Minibinder design against an ABM domain-containing protein

An arginine, long and positively charged, stood out from a helix at the site addressed here, with a second arginine one turn along. Past the end of that helix, a loop bearing a methionine led into a strand. The target was an ABM domain-containing protein from an Acidimicrobiaceae bacterium, possibly one domain of a longer chain, and the binder was a helical miniprotein of 93 residues. All structures and outcomes described here were predicted by a model, and none was measured in an experiment.

Target sequence: MIVLAGNITFDPERSDDMLAAVATVVEATRAEEGCLEYVIAADPLIAGQLNLFERWESDEHLGAHQKADHSRIFQRALGDCGMSGVSIERYDGASVTKLL

Starting binder: GLTPEEKEAIAEFKAAAQELMDVVKEAVEEDDDDAEEEIEELLEEFIELLEELKEDYGESSKVREEMFIYKPRVLGALDKYDDLNEKLFDAEI

Predicted complex (target, then binder):
């Protein structure tokens, strides 16, 4: 199981276009095999920041996602919306306890 | 901190990205139907530099950050050239 967490920065004047692209990629990605969690959300305080949280069953599932056409379309939208920063960390082998 | 070699490689990569995006922007603004061959040549050069960064410096989080910013920027610029957009996306980083 793989966890990805981080943020992306983009031009805050493009927020409507950016969030429309986010909704599209989130819908498509949640339908993928091996997608356990997929969240992209605007930061409530920092304009032009997207916060990411993803869980994938395996490297193979994550690799297939990264090559998918909806991933290409999203990367294109990030560029069009003035992507200016990215910070993503990968977590492997984490233990999971469901608290609620 | 980047090494001098990493800084030089990133500078060359950014310069190639900027040249490509400028040519694409001008071609789109002028509706230049003849520009696609030049755009493809510049894209192949950019992809070569991207692959060199991955191969030589892909373990550096600072180098990876630049790759992950500029690849989407060039993808965005190539919106009107769908086949070239796909070609760039297929270049792994």

In the starting model, the binder's third helix lay along target Q75, R76 and M83 to G85. Binder D79, in the following loop, paired with target R76, and the fourth helix faced target K67, S71 and both arginines, R72 and R76. Each step made one or more swaps in the baseline, the best design up to that point, and was compared with it.

Step 1. G1->S/E66->Q changed the binder's first residue and a position in its third helix, neither in steady contact with the target. The variant was predicted to bind better and became the baseline. The new serine and glutamine made no steady contact either, although binder P72 now reached target Q75. The contacts did not explain the gain, and neither swap could be credited alone.

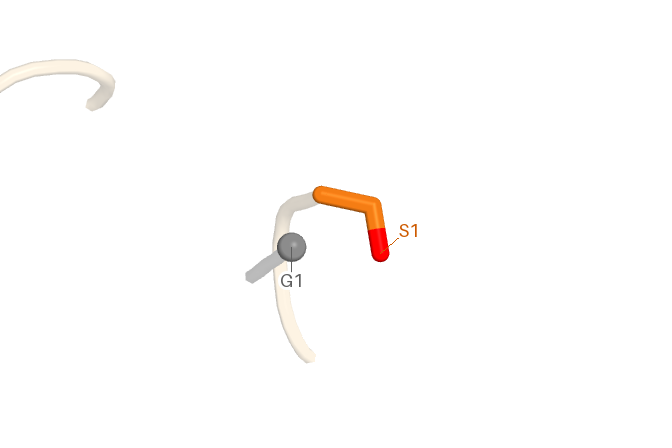
Close-up of G1->S, with the old residue gray and the new one orange; target residues, blue in the close-ups, are too distant to be drawn here. In every panel, a dashed line is a polar contact in that particular model; a bond that most other predictions lack is treated as absent in the text.

Step 2. E65->W/G76->Q enlarged two residues of the third helix. Binder E65 had grazed target G85 and V86, and binder G76 had grazed target R76 and D80. Predicted binding was greatly reduced. The tryptophan lay against target L4 and I88 and the glutamine against target G79, in a shifted pose. Binder I69 left target S84 and G85, and binder R73 lost its hydrogen bond to the backbone of target M83. The added bulk may have displaced the helix, and new polar contacts from binder S61 and R64 apparently did not compensate.

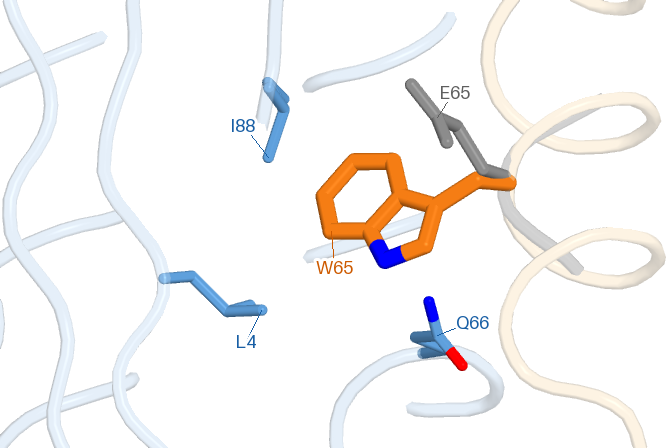
Close-up of E65->W with target L4, Q66 and I88.

Step 3. N85->E put a negative charge in the fourth helix, where the binder's asparagine had hydrogen-bonded to target R72. It came out far behind in the prediction. The glutamate formed salt bridges with target R72 and R76, but binder D82 lost its bridge to R76, and binder D79 no longer rested against that arginine. The extra acid probably competed with its neighbours for partners they already held.

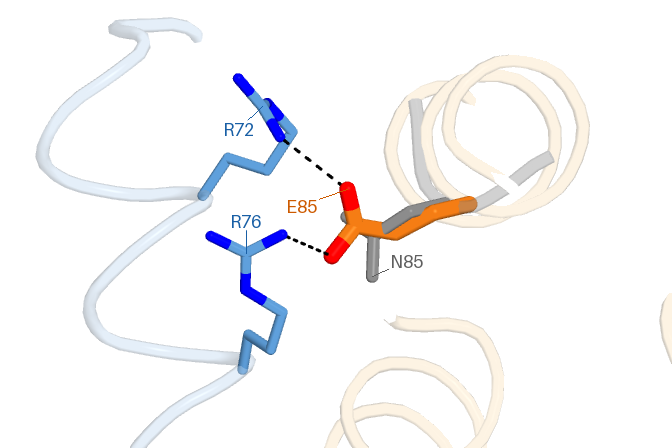
Close-up of N85->E with target R72 and R76.

Step 4. E65->A/P72->E altered the third helix, where binder E65 had brushed target G85 and V86 and binder P72 had sat against target Q75 and M83. This pair was predicted to bind much worse. The pose shifted, bringing the alanine against target M83, S84 and G85, while the new glutamate kept Q75 but lost M83. Binder I69 and R73 again lost their hold on the target's strand and loop. A charge may have been a poor neighbour for methionine, though the two swaps could not be separated.

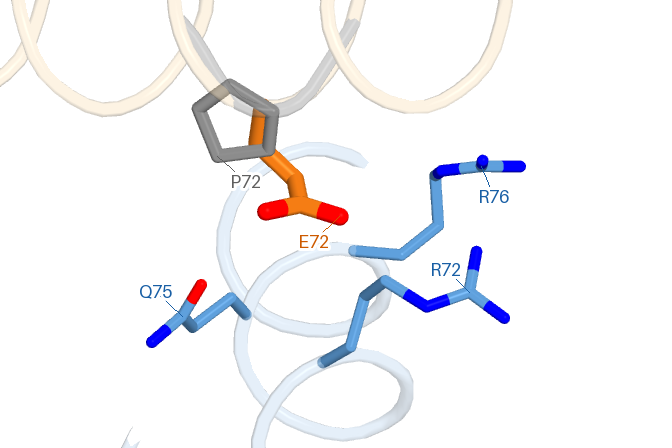
Close-up of P72->E with target R72, Q75 and R76.

Step 5. L75->M replaced a third-helix leucine of the binder that had rested on target Q75 and R76. Predicted binding was improved, and the swap was carried forward. The methionine lay against target R72 and Q75, and binder N85 gained contact with target R76, while binder P72 lost Q75. Being unbranched and flexible, methionine plausibly fitted better along the hydrocarbon stems of these polar side chains.

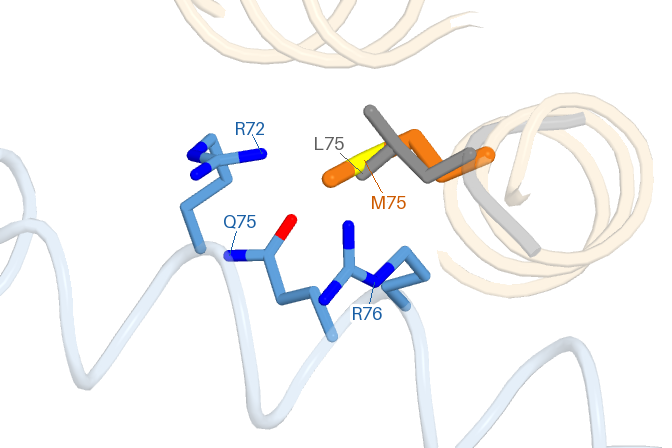
Close-up of L75->M with target R72, Q75 and R76.

Step 6. R73->V shortened a third-helix residue of the binder that only skimmed target G79 and M83 in this baseline, though it had hydrogen-bonded to the M83 backbone at the start. The variant fell far behind in the prediction. Valine touched target M83, but the binder adopted a different pose. A valine side chain cannot donate a hydrogen bond, so the arginine's polar reach toward the loop may have helped to position the helix.

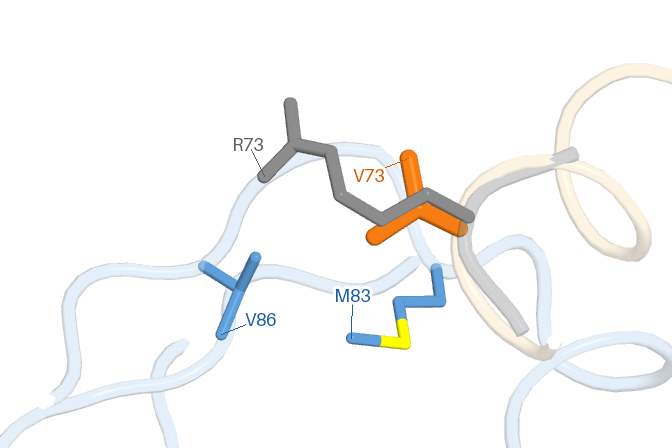
Close-up of R73->V with target M83 and V86.

Step 7. P72->Q/G76->N placed two amides in the third helix. Binder P72 had touched target M83, and binder G76 had lain in slight contact with target R76, G79 and D80. Predicted binding was sharply reduced. The glutamine hydrogen-bonded to target Q75 and reached L78 and M83, while the asparagine pressed against target G79 and D80. Elsewhere, binder I69 lost target G85 and binder E92 lost its salt bridge to target K67. Burying polar groups or crowding the glycine's place could have cost more than the new contacts returned.

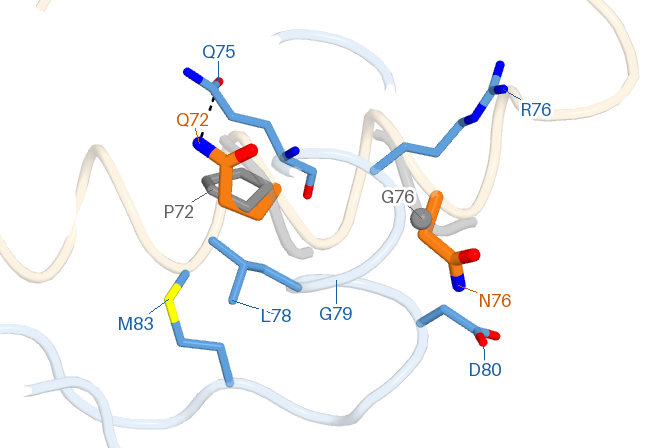
Close-up of P72->Q/G76->N with target Q75, R76, L78, G79, D80 and M83.

Step 8. E86->K reversed a charge in the fourth helix, where the binder's glutamate had leaned on target R72 and lain near the like charge of target D69. Predicted binding was essentially unchanged, so the baseline stayed. Lysine also leaned on R72, trading a nearby negative like charge for a positive one. With opposite charges side by side on the target, the sign at this position seemed to matter little.

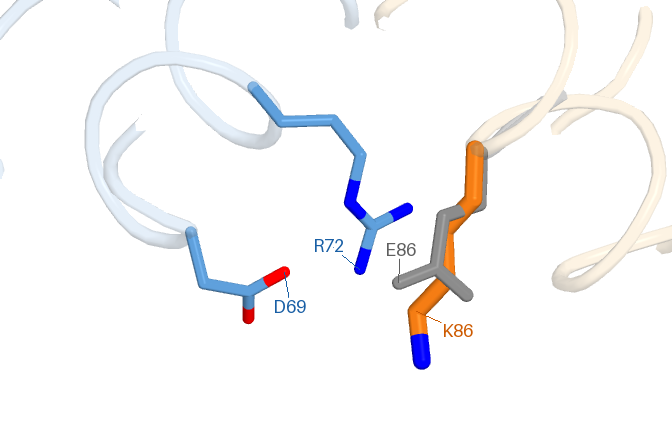
Close-up of E86->K with target D69 and R72.

Step 9. E86->D shortened the same binder residue, which had lain along target R72, by one carbon. The result was predicted to bind worse. Aspartate formed a salt bridge with R72 but no longer lay along it, and both binder D82 and N85 lost their bonds to that arginine. Taken with the lysine result, this suggested that length mattered more than charge, and that a short acid drew R72 away from its other partners.

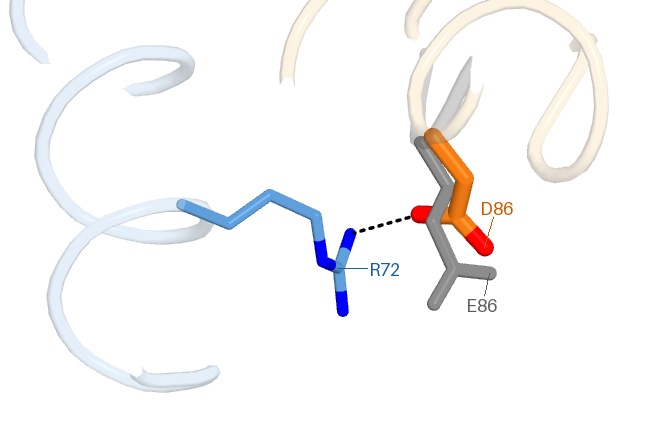
Close-up of E86->D with target R72.

Step 10. E65->A/F89->V trimmed binder E65, which had grazed target V86, and binder F89, whose ring in the fourth helix had spanned target K67, S71, R72 and Q75. The pair came out far behind in the prediction. The model could not place the binder with any confidence, so no new contacts could be assigned. Loss of the broad ring was a likely cause, although the alanine swap had also featured in step 4 and might have contributed.

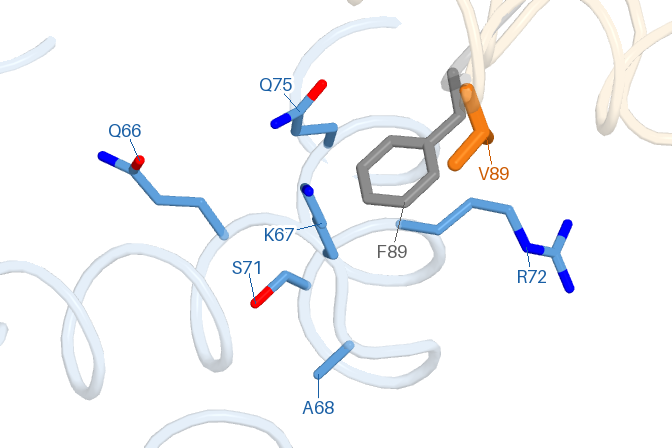
Close-up of F89->V in the baseline's frame, with target Q66, K67, A68, S71, R72 and Q75.

Step 11. P72->F put an aromatic ring in the third helix, where the binder's proline had touched only target M83. This variant came out ahead in the prediction and became the baseline. Phenylalanine reached target Q75, L78 and M83. Binder I69 gained contact with M83 as well, and binder E65 hydrogen-bonded to the backbone of target V86, while binder F89 gave up target S71. The ring probably covered the nonpolar patch of L78 and M83 better than proline had. Glutamine had reached the same residues in step 7, so reach alone appeared insufficient, though a second swap clouded that comparison.

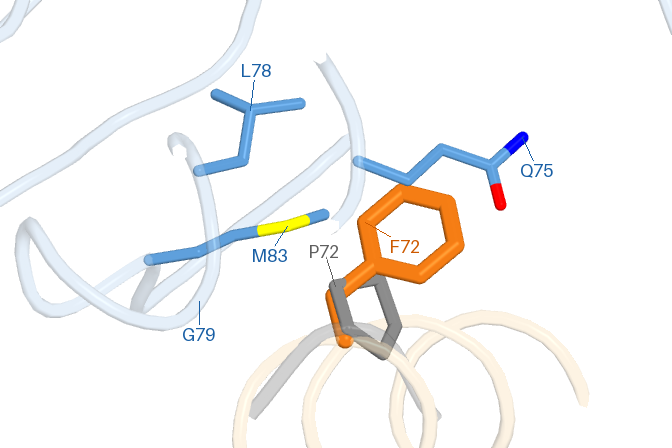
Close-up of P72->F with target Q75, L78, G79 and M83.

Step 12. E86->Y replaced the binder glutamate that lay near target D69 and rested on target R72, forming a salt bridge with it. The prediction put the variant about level with the baseline, which was kept. Tyrosine hydrogen-bonded to both D69 and R72 and still lay against the arginine. This fitted the idea that a long side chain was enough here, whatever its charge.

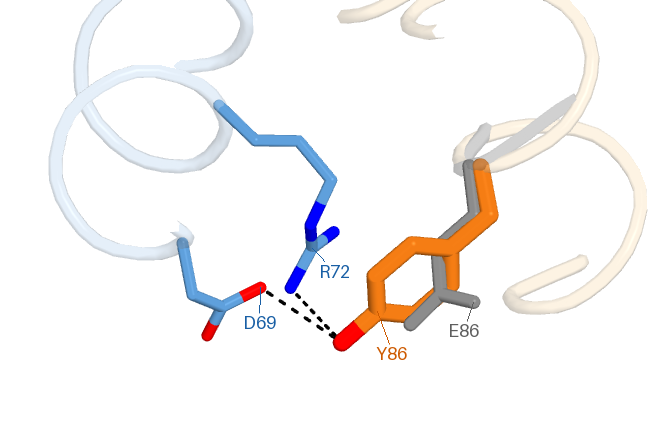
Close-up of E86->Y with target D69 and R72.

Step 13. D79->E lengthened the acid in the binder's loop, which had touched target R76 and formed a salt bridge with it. Predicted binding stayed about the same, and the swap was not adopted. Glutamate kept the contact with R76 but not the bridge, and it approached the like charge of target D80. That particular bridge therefore seemed dispensable, at least while an acid still lay against the arginine.

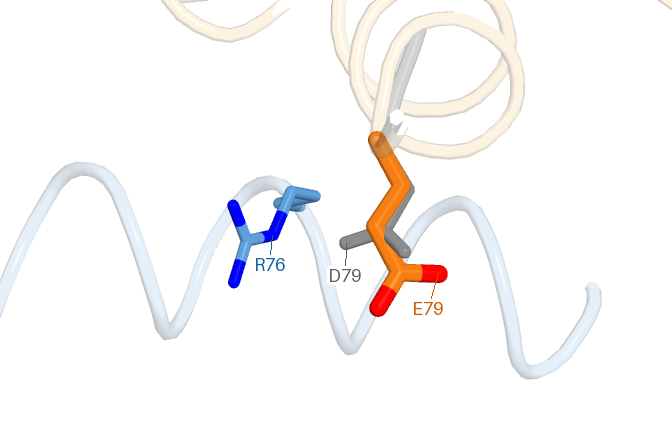
Close-up of D79->E with target R76.

Step 14. F89->W/E92->L changed binder F89, which had lain across target K67, R72 and Q75, and binder E92, a tail residue in faint contact with target K67. The variant was predicted to bind far worse. Tryptophan kept K67 and R72 but lost Q75, and the leucine found no steady partner. Binder M75 also moved from target R72 to R76. The larger ring may have fitted poorly and unsettled its neighbours, but its effect was not isolated.

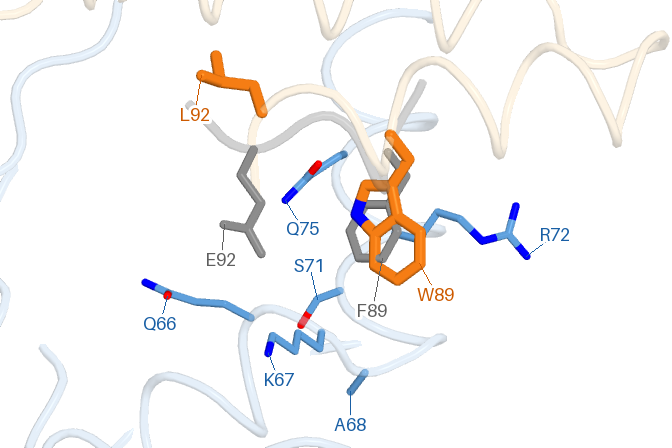
Close-up of F89->W/E92->L with target Q66, K67, A68, S71, R72 and Q75.

Step 15. N85->L/E86->G removed two fourth-helix partners of target R72: the hydrogen bond from binder N85, and the salt bridge and side-chain contact from binder E86. Predicted binding was reduced. Leucine settled against target R76, glycine scarcely reached R72, and binder D82 lost its bridge to R72. As in step 9, the arginine was left with less support, which plausibly explained the decline. Glycine may also have loosened the helix.

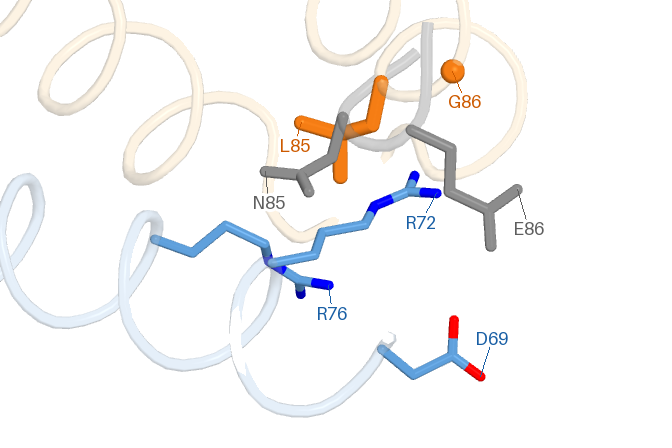
Close-up of N85->L/E86->G with target D69, R72 and R76.

Step 16. M75->L/D79->N restored leucine where binder M75 had touched target R72 and Q75, and neutralized binder D79, the salt-bridge partner of target R76. The design finished far behind in the prediction. Leucine returned to target Q75 and R76, and asparagine held R76 through a hydrogen bond. Undoing step 5 probably accounted for part of the loss, and the missing negative charge may have added to it.

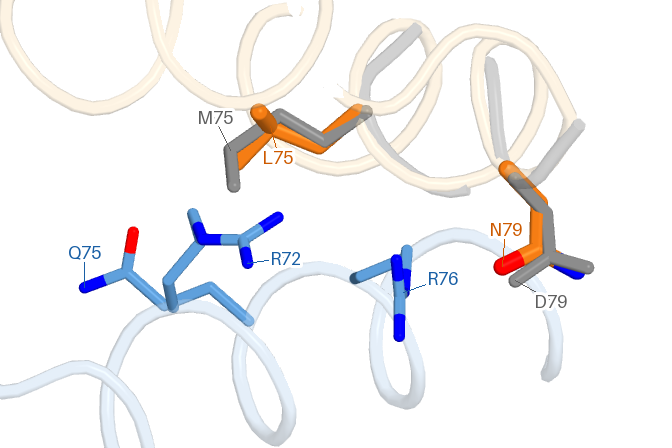
Close-up of M75->L/D79->N with target R72, Q75 and R76.

Step 17. E65->L/F72->Y changed binder E65, which had hydrogen-bonded to the backbone of target V86, and binder F72, which had covered target Q75, L78 and M83. A large drop in binding was predicted. Tyrosine touched the same residues as phenylalanine. Leucine lay against target G85 without the backbone bond, and binder I69 lost its own contact with G85. A weaker hold on the strand was one possible cause, and a hydroxyl near the nonpolar patch was another.

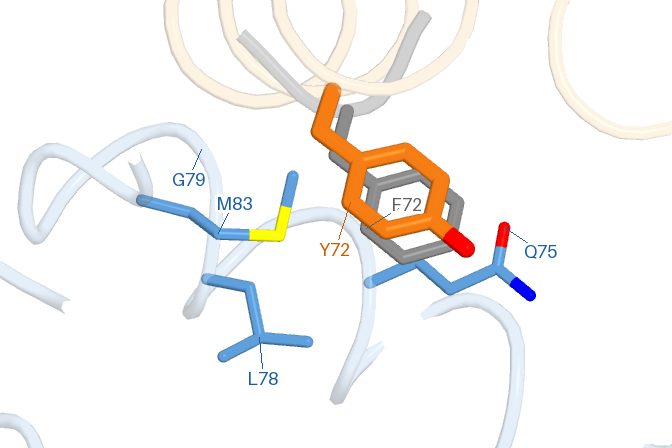
Close-up of F72->Y with target Q75, L78, G79 and M83.

Step 18. M75->E/F89->D put acids in place of two nonpolar binder residues that had both rested on target R72 and Q75, with F89 also reaching target K67. Predicted binding was heavily reduced. The pose shifted, the glutamate hydrogen-bonded to target Q75, and the aspartate had no steady contact. Binder E65 lost target V86, and binder D82 lost its bridge to target R76. Despite its positive charges, this stretch of the target seemed to favor nonpolar cover over more acids.

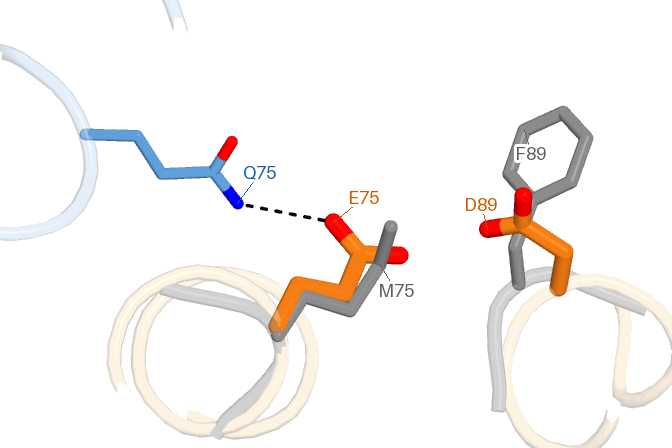
Close-up of M75->E/F89->D with target Q75.

Step 19. R73->E/D79->S changed binder R73, which had hydrogen-bonded to the backbone of target M83, and binder D79, which had paired with target R76. This variant was predicted to bind much worse. The binder took a different pose, with the glutamate against target V86 and the serine out of steady contact. Since replacing R73 alone had also changed the pose in step 6, its loss was the likelier cause, though the serine could have contributed.

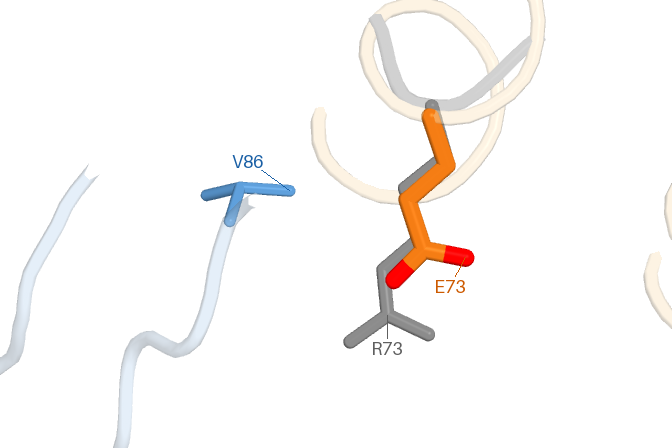
Close-up of R73->E with target V86.

The best design overall was the baseline from step 11, carrying G1->S/E66->Q/P72->F/L75->M. It was predicted to bind far better than the starting binder, and its interface was modelled with confidence.

Final binder: SLTPEEKEAIAEFKAAAQELMDVVKEAVEEDDDDAEEEIEELLEEFIELLEELKEDYGESSKVREQMFIYKFRVMGALDKYDDLNEKLFDAEI

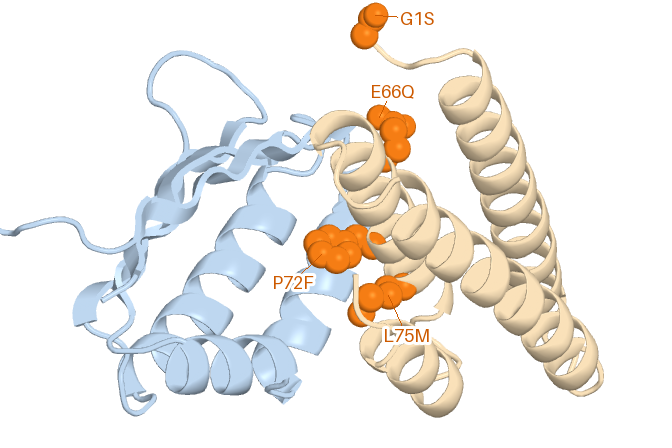
The whole final complex, with the target pale blue, the binder pale orange and the side chains that differ from the start as orange spheres.

The predictions favored a binder with nonpolar cover along the target's helix and loop. Phenylalanine at binder position 72, over target L78 and M83, and methionine at 75, along target R72 and Q75, each improved predicted binding as a single swap. Binder I69 covered target M83 to G85, and binder F89 spanned target K67, R72 and Q75. Beside these, binder R73 and E65 hydrogen-bonded to the target backbone at M83 and V86. Every variant that replaced binder E65, G76 or F89 fared much worse in the prediction, although always with a second swap present.

Around target R72 and R76, the predictions favored an acid of either length at binder position 79, the existing aspartate at 82, a neutral asparagine at 85 and a long side chain at 86, where glutamate, lysine and tyrosine served about equally. They most clearly disfavored an extra acid at binder position 85, a short one at 86 and valine in place of R73. On the weaker evidence of paired swaps, they also argued against crowding the glycine at binder position 76 and against putting charged or polar groups at 72, 75 or 89.